Substitutions in a nanobody against an ArnR1-like winged helix protein

The starting design was a 122-residue nanobody modelled against the helices of an ArnR1-like winged helix-turn-helix domain-containing protein from Methanocorpusculum. All structures and effects on binding described here were computed, not measured.

Target sequence: MDNHALRIEILTFYLANSKSRGHANFCQCAHLADKLGVSGIDLDNEVDYLKRKGYLSGSYVYGMKPAEGEYRITDQGREFLERRDGPKDETTTFRRII

Starting design: QWQLVESGGGLVQAGGSLRLSCTASGFTFRILLMGWYRQTAGNEREWVAFILDNGKTVYADSVKGRFTISRDNAKNTVYLQMNSLKPEDTAVYYCAALAYVVDDSSDWGKYWGQGTPVTVSS

Backbone model:
Amino acid sequence: MDNHALRIEILTFYLANSKSRGHANFCQCAHLADKLGVSGIDLDNEVDYLKRKGYLSGSYVYGMKPAEGEYRITDQGREFLERRDGPKDETTTFRRII
Amino acid sequence: QWQLVESGGGLVQAGGSLRLSCTASGFTFRILLMGWYRQTAGNEREWVAFILDNGKTVYADSVKGRFTISRDNAKNTVYLQMNSLKPEDTAVYYCAALAYVVDDSSDWGKYWGQGTPVTVSS
């Protein structure tokens, strides 16, 4: 699976969770490995990536896998999903700021 | 009961074009992400493209510049315009949605269509 696709899928899950359960609700995503058809290791790696980038907020304790932690989507994560394109020319950037 | 119904597959010569469609029903009022995967015999499904309900599109490197995904939110339908087709694009194309089911809002998951076969002859 492409790592970029998995990142989008994980963030979309947490966005949906924030809309249905409120912004303050933290939840695990380890169950998504089977639902998304990916390995637990791949899910753990991408959850760690999203946490390091500041797109997810939360943590896991020593001895647990990253996807067994509890997270919520951050404003940065929402902004990432709301961008229509990756880095773009200045015109598009100014339009989004409004 | 939820459904994802694909159409538009078929046989086409290399260099040709096809347009796939996928219509969703039985999910919550807004599906946040729809997309396409493809699968060849003996291999795992390969991601092709996503479109989010806000219009954001993302493509696998192998199809960038040749494939365009689009979405009609009023019809809960996603389209895959496939241009400049190559024999390597031969696969069964599957529609996917990341959504909650209408009767079970706690059951978020990835839901698959039945697939529509595409054959690109040289």
């Amino acid at each position: 699976m492409d790592n970029h696709a998995l990142r989008i899928e994980i963030l979309t899950f947490y966005l949906a969770n924030s809309k249905s359960r409120g912004h303050a609700n933290f939840c695990q995503c380890a169950h998504l490995a089977d639902k998304l058809g990916v390995s637990g290791i791949d899910l753990d790696n991408e959850v760690d990536y999203l946490k390091r980038k500041g797109y997810l907020s939360g943590s896991y304790v020593y001895g647990m896998k990253p996807a067994e932690g509890e997270y919520r989507i951050t404003d940065q994560g929402r902004e990432f999903l709301e961008r229509r394109d990756g880095p773009k020319d200045e015109t598009t950037t100014f339009r989004r700021i409004i | 009961q939820w459904q994802l119904v694909e159409s538009g597959g078929g046989l086409v010569q290399a260099g040709g074009s096809l347009r796939l469609s996928c219509t969703a029903s039985g999910f919550t009022f807004r599906i946040l992400l729809m997309g396409w995967y493809r699968q060849t015999a003996g291999n795992e499904r390969e991601w092709v493209a996503f479109i989010l309900d806000n219009g954001k599109t993302v493509y696998a490197d192998s199809v960038k510049g040749r494939f365009t995904i689009s979405r009609d939110n009023a019809k809960n339908t996603v389209y895959l315009q496939m241009n400049s087709l190559k024999p390597e694009d031969t696969a069964v194309y599957y529609c996917a949605a990341l959504a909650y089911v209408v009767d079970d809002s706690s059951d978020w998951g990835k839901y698959w269509g039945q697939g529509t076969p595409v054959t690109v002859s040289s």

Residues are numbered sequentially along each chain, not by an antibody scheme. The binder's Tyr37, Phe50, Leu98 and Lys110 surrounded target Glu9. CDR1 rested on target Thr12 and Ala16, CDR2 reached target Phe80, Leu81 and Arg83, and CDR3 lay against target Phe13, Leu32, Lys35 and Leu36.

Checked in silico, G109D in CDR3 looked like a large downgrade from the start. Binder Gly109 had no consistent target contact, yet with aspartate the binder could not be placed reliably. Contacts did not explain this, though the loop may need glycine's small size or flexibility.

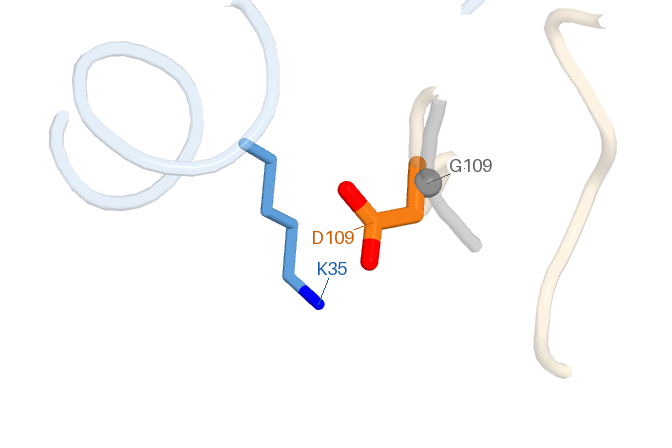
G109D near target Lys35, with the old residue in gray, the new one in orange and the target in blue. In every panel, a dashed line is a polar contact in that particular model; the text goes by what most predictions agree on, which may be fewer bonds.

The binder bearing K110R was predicted to hold the target far less well than the start. In CDR3, Lys110 had formed a salt bridge with target Glu9 and leaned on target Leu36, whereas arginine gave no dependable pose. Since the charge was preserved, the broader tip of arginine may have fitted poorly.

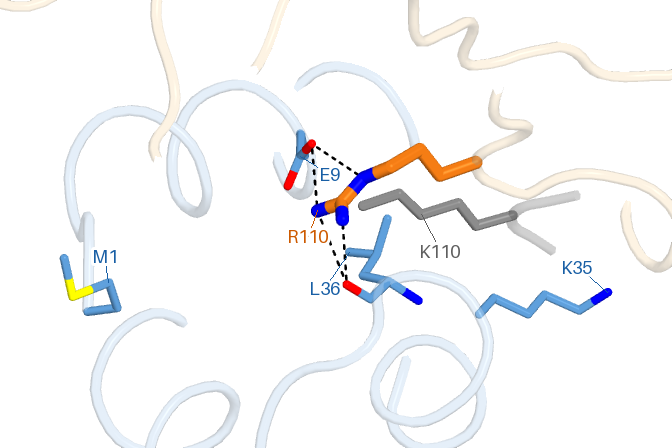
K110R with target Met1, Glu9, Lys35 and Leu36.

The L33S variant fell far short of the start in the predictions. Leu33 in CDR1 had rested against target Thr12, and with serine the binding arrangement became uncertain. A small polar side chain probably could not replace that nonpolar contact.

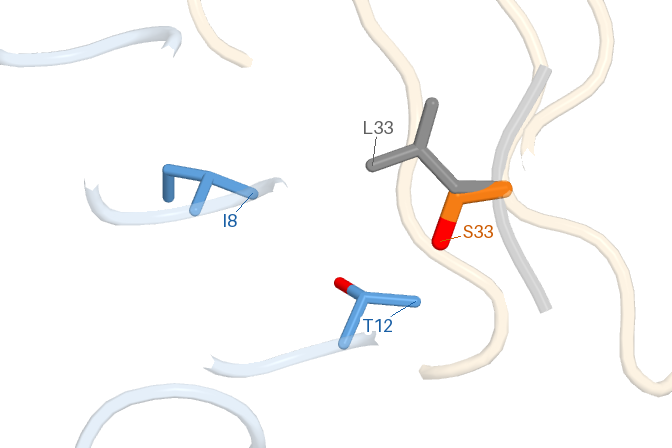
L33S on the earlier pose, with target Ile8 and Thr12.

When modelled, G109Q looked much worse than the start. Replacing the binder's noncontacting glycine again left no reliable pose. Glutamine is neutral, so the loss of glycine seemed a likelier cause than charge in both cases.

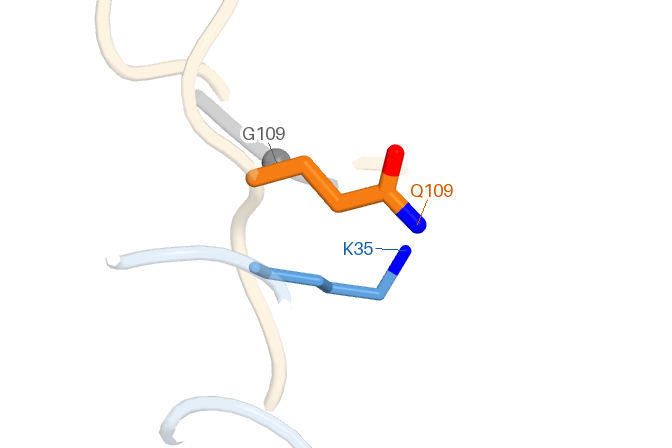
G109Q on the earlier pose, near target Lys35.

With V58F in CDR2, the binder was expected to stick far better than the start, and it became the best design so far. Binder Val58 had touched target His4, while phenylalanine lay against target Ile8 and Phe80 in a shifted pose. Binder Trp47 also reached target Ile8, although binder Lys56 lost a hydrogen bond to the backbone of target Phe80. The ring probably covered a hydrophobic patch that valine was too short to span.

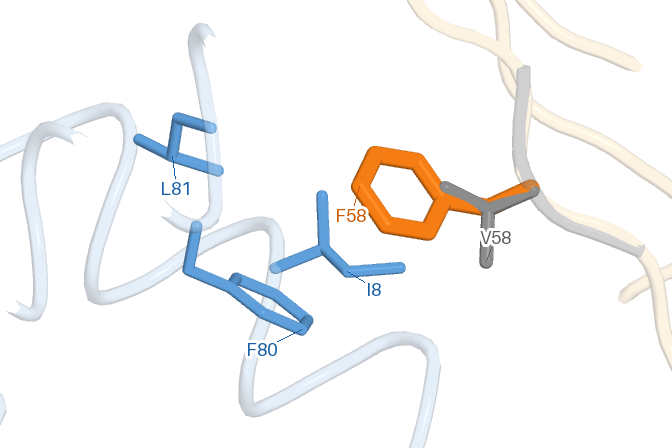
V58F in the new pose, with target Ile8, Phe80 and Leu81.

Adding L33N gave a binder that, by prediction, greatly underperformed the V58F design. Where binder Leu33 had met target Thr12, asparagine left the complex poorly defined. Asparagine is close to leucine in size, so this result and the serine one suggested a need for nonpolar character.

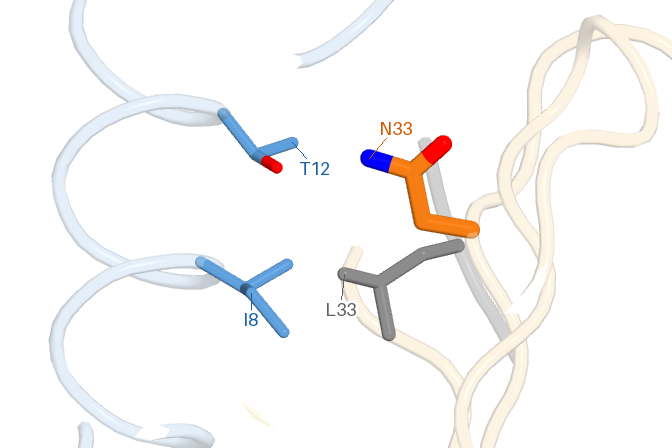
L33N on the earlier pose, with target Ile8 and Thr12.

In silico, L32H in CDR1 looked like a large step down. The binder's Leu32 had covered target Thr12 and Ala16, and the histidine variant could not be positioned with confidence. Those small target residues offer methyl groups, which likely suit leucine better than a polar ring.

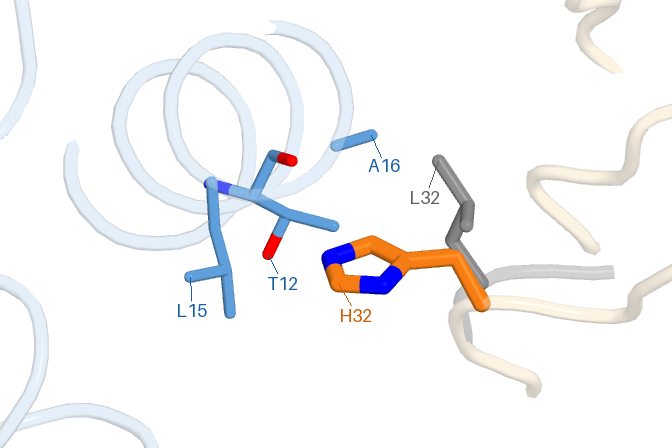
L32H on the earlier pose, with target Thr12, Leu15 and Ala16.

The binder bearing F50W in CDR2 was predicted to bind less well than the best design so far. Tryptophan kept phenylalanine's contacts with target Ala5, Ile8 and Glu9 and added a hydrogen bond to that glutamate, while binder Leu33 reached target Ile8. These gains did not explain the decline, but the pose moved, perhaps to accommodate the larger ring.

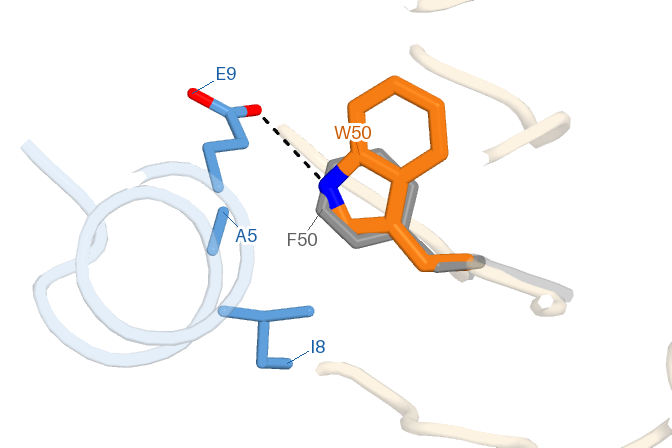
F50W with target Ala5, Ile8 and Glu9.

The variant with W108M in CDR3 outperformed the best design so far in the predictions, and the substitution was carried forward with V58F. Binder Trp108 had contacted target Phe13, Leu32 and Leu36, and methionine kept the first two. The pose shifted, and binder Asp107 gained a hydrogen bond to target His31. A flexible nonpolar chain may have settled onto this surface more easily than a rigid double ring.

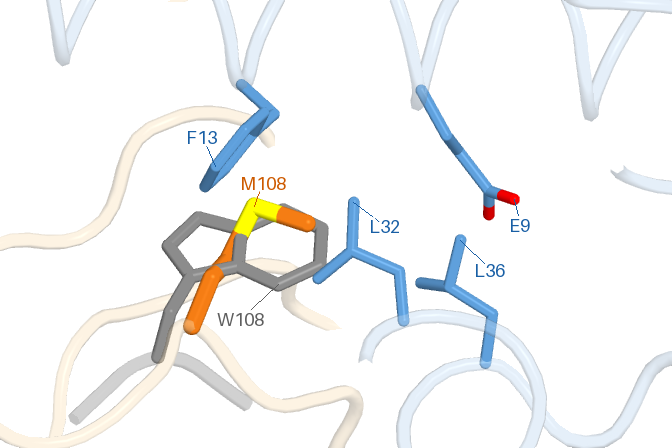
W108M with target Glu9, Phe13, Leu32 and Leu36.

Checked computationally, K56R in CDR2 looked like a wash and was not kept. Binder Lys56 had rested on target Arg83. Arginine retained that contact and, on the target, added packing against Leu81, hydrogen bonds to the Phe80 and Arg83 backbones, and a salt bridge with Asp85. As the pose moved, binder Asp107 traded its bond to target His31 for a salt bridge with target Lys35. Extra polar contacts may barely repay the cost of displacing water.

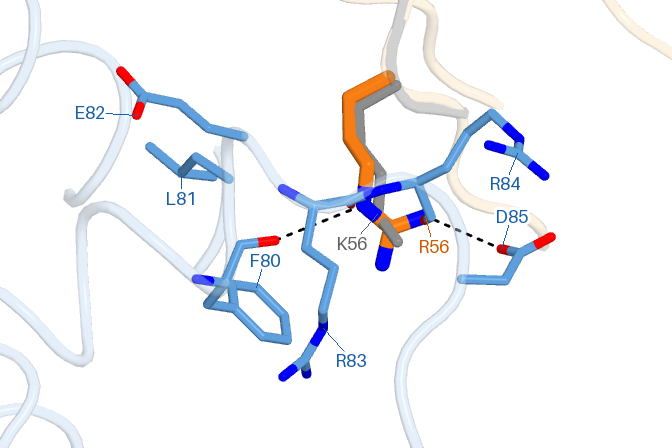
K56R beside the target stretch from Phe80 to Asp85.

With F58Y, the binder was expected to hold on far more weakly than the best design so far. Binder Phe58 by then lay against target Ile8, Phe80 and Leu81. Tyrosine lost the Phe80 contact and hydrogen bonded to the backbone of target Leu81, a residue that binder Leu52 and Asn54 no longer engaged. The bond to target His31 passed from binder Asp107 to the backbone of binder Ser106. The added hydroxyl seemed to disrupt how CDR2 sat on the hydrophobic patch.

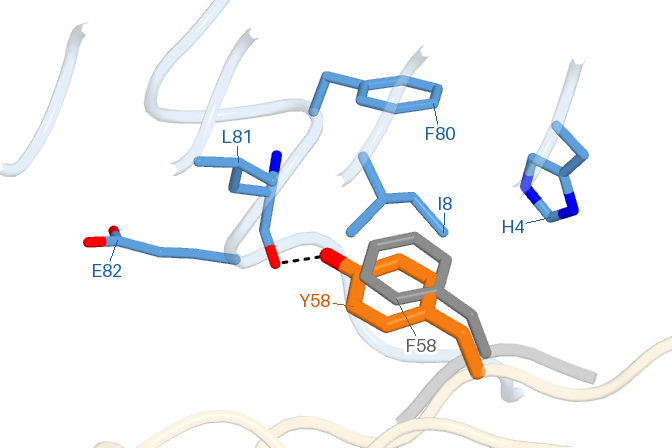
F58Y with target His4, Ile8, Phe80, Leu81 and Glu82.

The reversion F58V performed far below the best design so far when modelled. Valine only grazed target His4 and Ile8, giving up the ring's packing. In the altered pose, binder Trp47 lost target Ile8 and binder Asp107 lost target His31. This supported the idea that the position needs a long nonpolar reach.

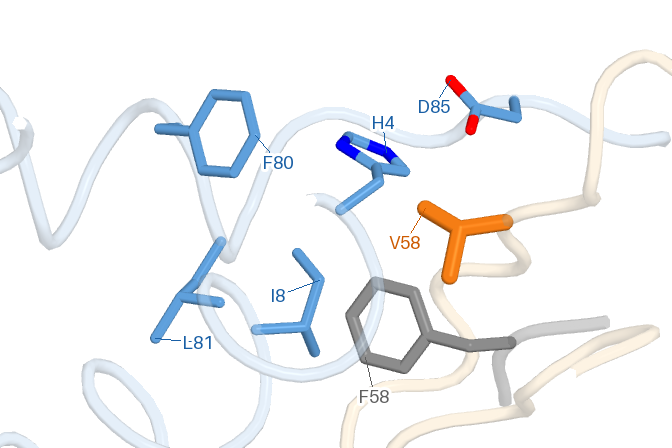
F58V with target His4, Ile8, Phe80, Leu81 and Asp85.

In silico, L32S looked like a severe downgrade. Without binder Leu32 against target Thr12 and Ala16, no trustworthy pose emerged. Both a small and a large polar replacement had now fared badly, pointing to hydrophobic contact as the likely requirement.

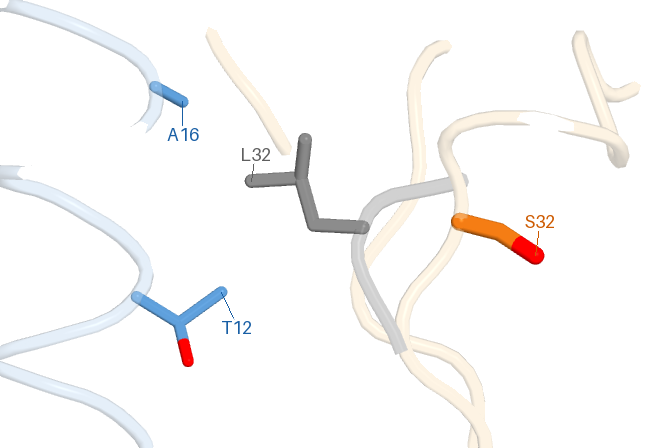
L32S on the earlier pose, with target Thr12 and Ala16.

The binder bearing K56D was predicted to stick far worse than the best design so far. Lysine had lain along target Arg83, but aspartate left the placement uncertain. Since arginine was tolerated, the position may need length or positive charge, plausibly because target Glu82 and Asp85 are nearby.

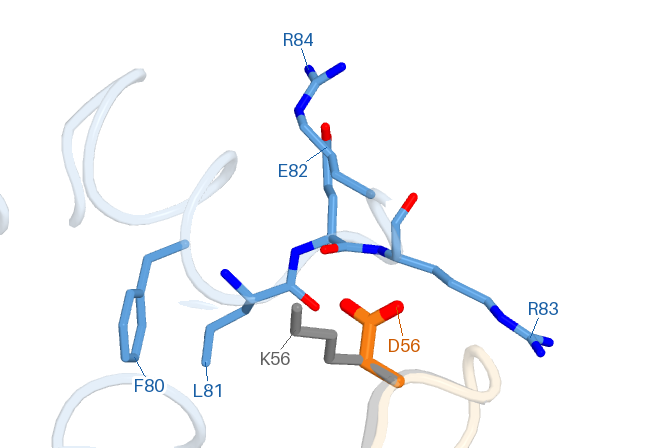
K56D on the earlier pose, beside target Phe80 through Arg84.

The N54S variant, altered in CDR2, performed about like the best design so far in the predictions and was not kept. Binder Asn54 had hydrogen bonded to the backbone of target Leu81, whereas serine only brushed target Leu81 and Glu82. The pose shifted, bringing binder Arg30 onto target Ala16. The bond may have been worth little, or the new contact may have offset its loss.

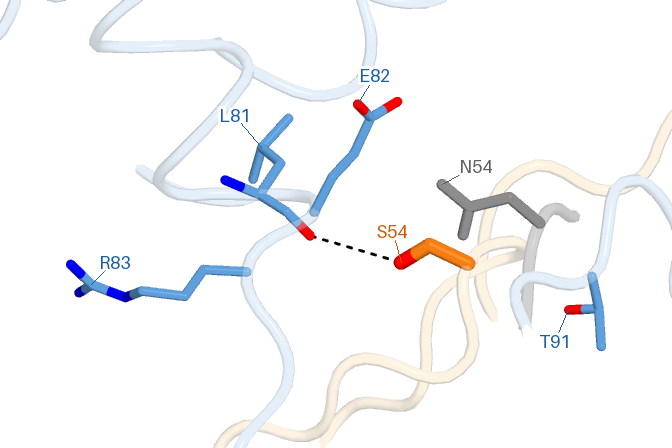
N54S with target Leu81, Glu82, Arg83 and Thr91.

When modelled, S105V in CDR3 looked like an upgrade, and it was carried forward. Binder Ser105 had lacked a lasting contact, while valine nestled against target Phe13, Ala16 and Asn17. In the shifted pose, binder Asp104 formed a salt bridge with target Arg21, and the backbones of binder Lys110 and target Lys35 hydrogen bonded, although binder Asp107 lost target His31. The small hydrophobic group probably helped anchor the loop on the helix.

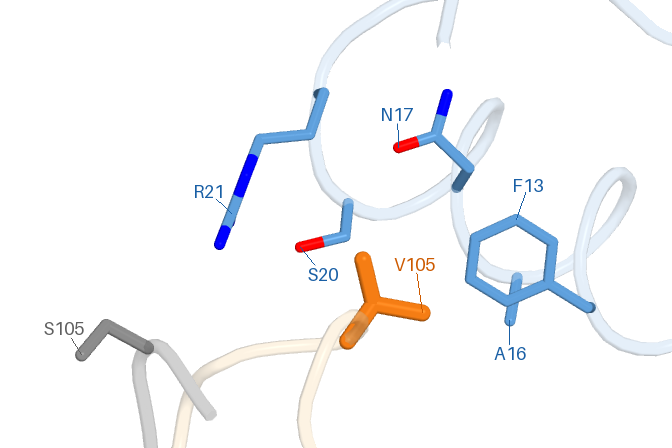
S105V in the new pose, with target Phe13, Ala16, Asn17, Ser20 and Arg21.

With Y100E in CDR3, the binder was expected to bind less well than the best design so far. Binder Tyr100 had no persistent target contact at this stage, and glutamate scarcely reached target Ser20. Elsewhere, binder Lys56 came off target Arg83, and binder Lys110 lost its backbone bond with target Lys35. The effect was probably indirect, perhaps through the shape of the loop.

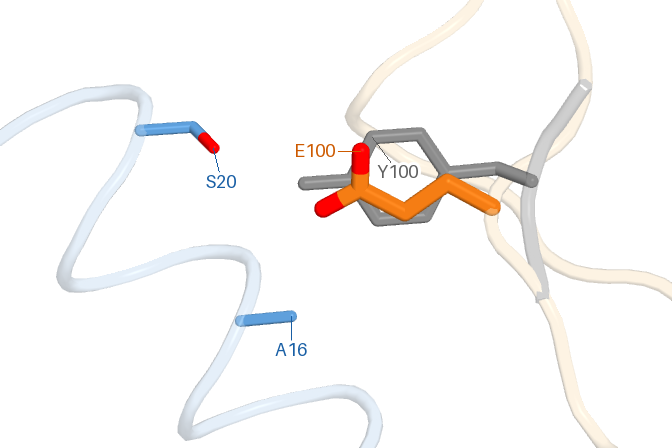
Y100E with target Ala16 and Ser20.

The best design overall combined V58F, W108M and S105V. It was predicted to bind far better than the start, with a confidently modelled interface.

Final design: QWQLVESGGGLVQAGGSLRLSCTASGFTFRILLMGWYRQTAGNEREWVAFILDNGKTFYADSVKGRFTISRDNAKNTVYLQMNSLKPEDTAVYYCAALAYVVDDVSDMGKYWGQGTPVTVSS

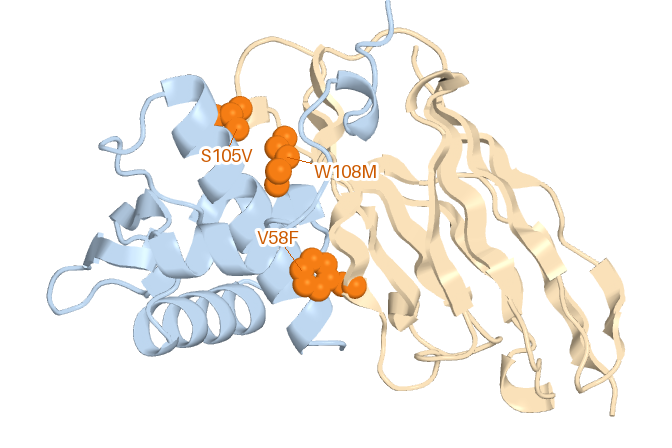
The final complex, with the target in pale blue, the binder in pale orange and the side chains that differ from the start as orange spheres.

For this target, the predictions favored a binder that covers the helices with well-fitted nonpolar side chains. That meant phenylalanine at binder position 58 against target Ile8, Phe80 and Leu81, leucines at binder positions 32 and 33 over target Thr12, and binder Val105 and Met108 around target Phe13. Target Glu9 was best served by binder Lys110 and Phe50, alongside the untested Tyr37 and Leu98. The final model also placed the target's tail, from Thr91 to Ile97, against binder residues including Ile31, Arg71 and Asn73, but no variant probed those contacts.

On the binder, position 56 accepted lysine or arginine, and position 54 accepted asparagine or serine. The predictions disfavored polar replacements at 32 and 33, valine or tyrosine at 58, acidic residues at 56 and 100, bulkier side chains at 50 and 110, and replacement of Gly109. They rewarded nonpolar fit more reliably than additional hydrogen bonds.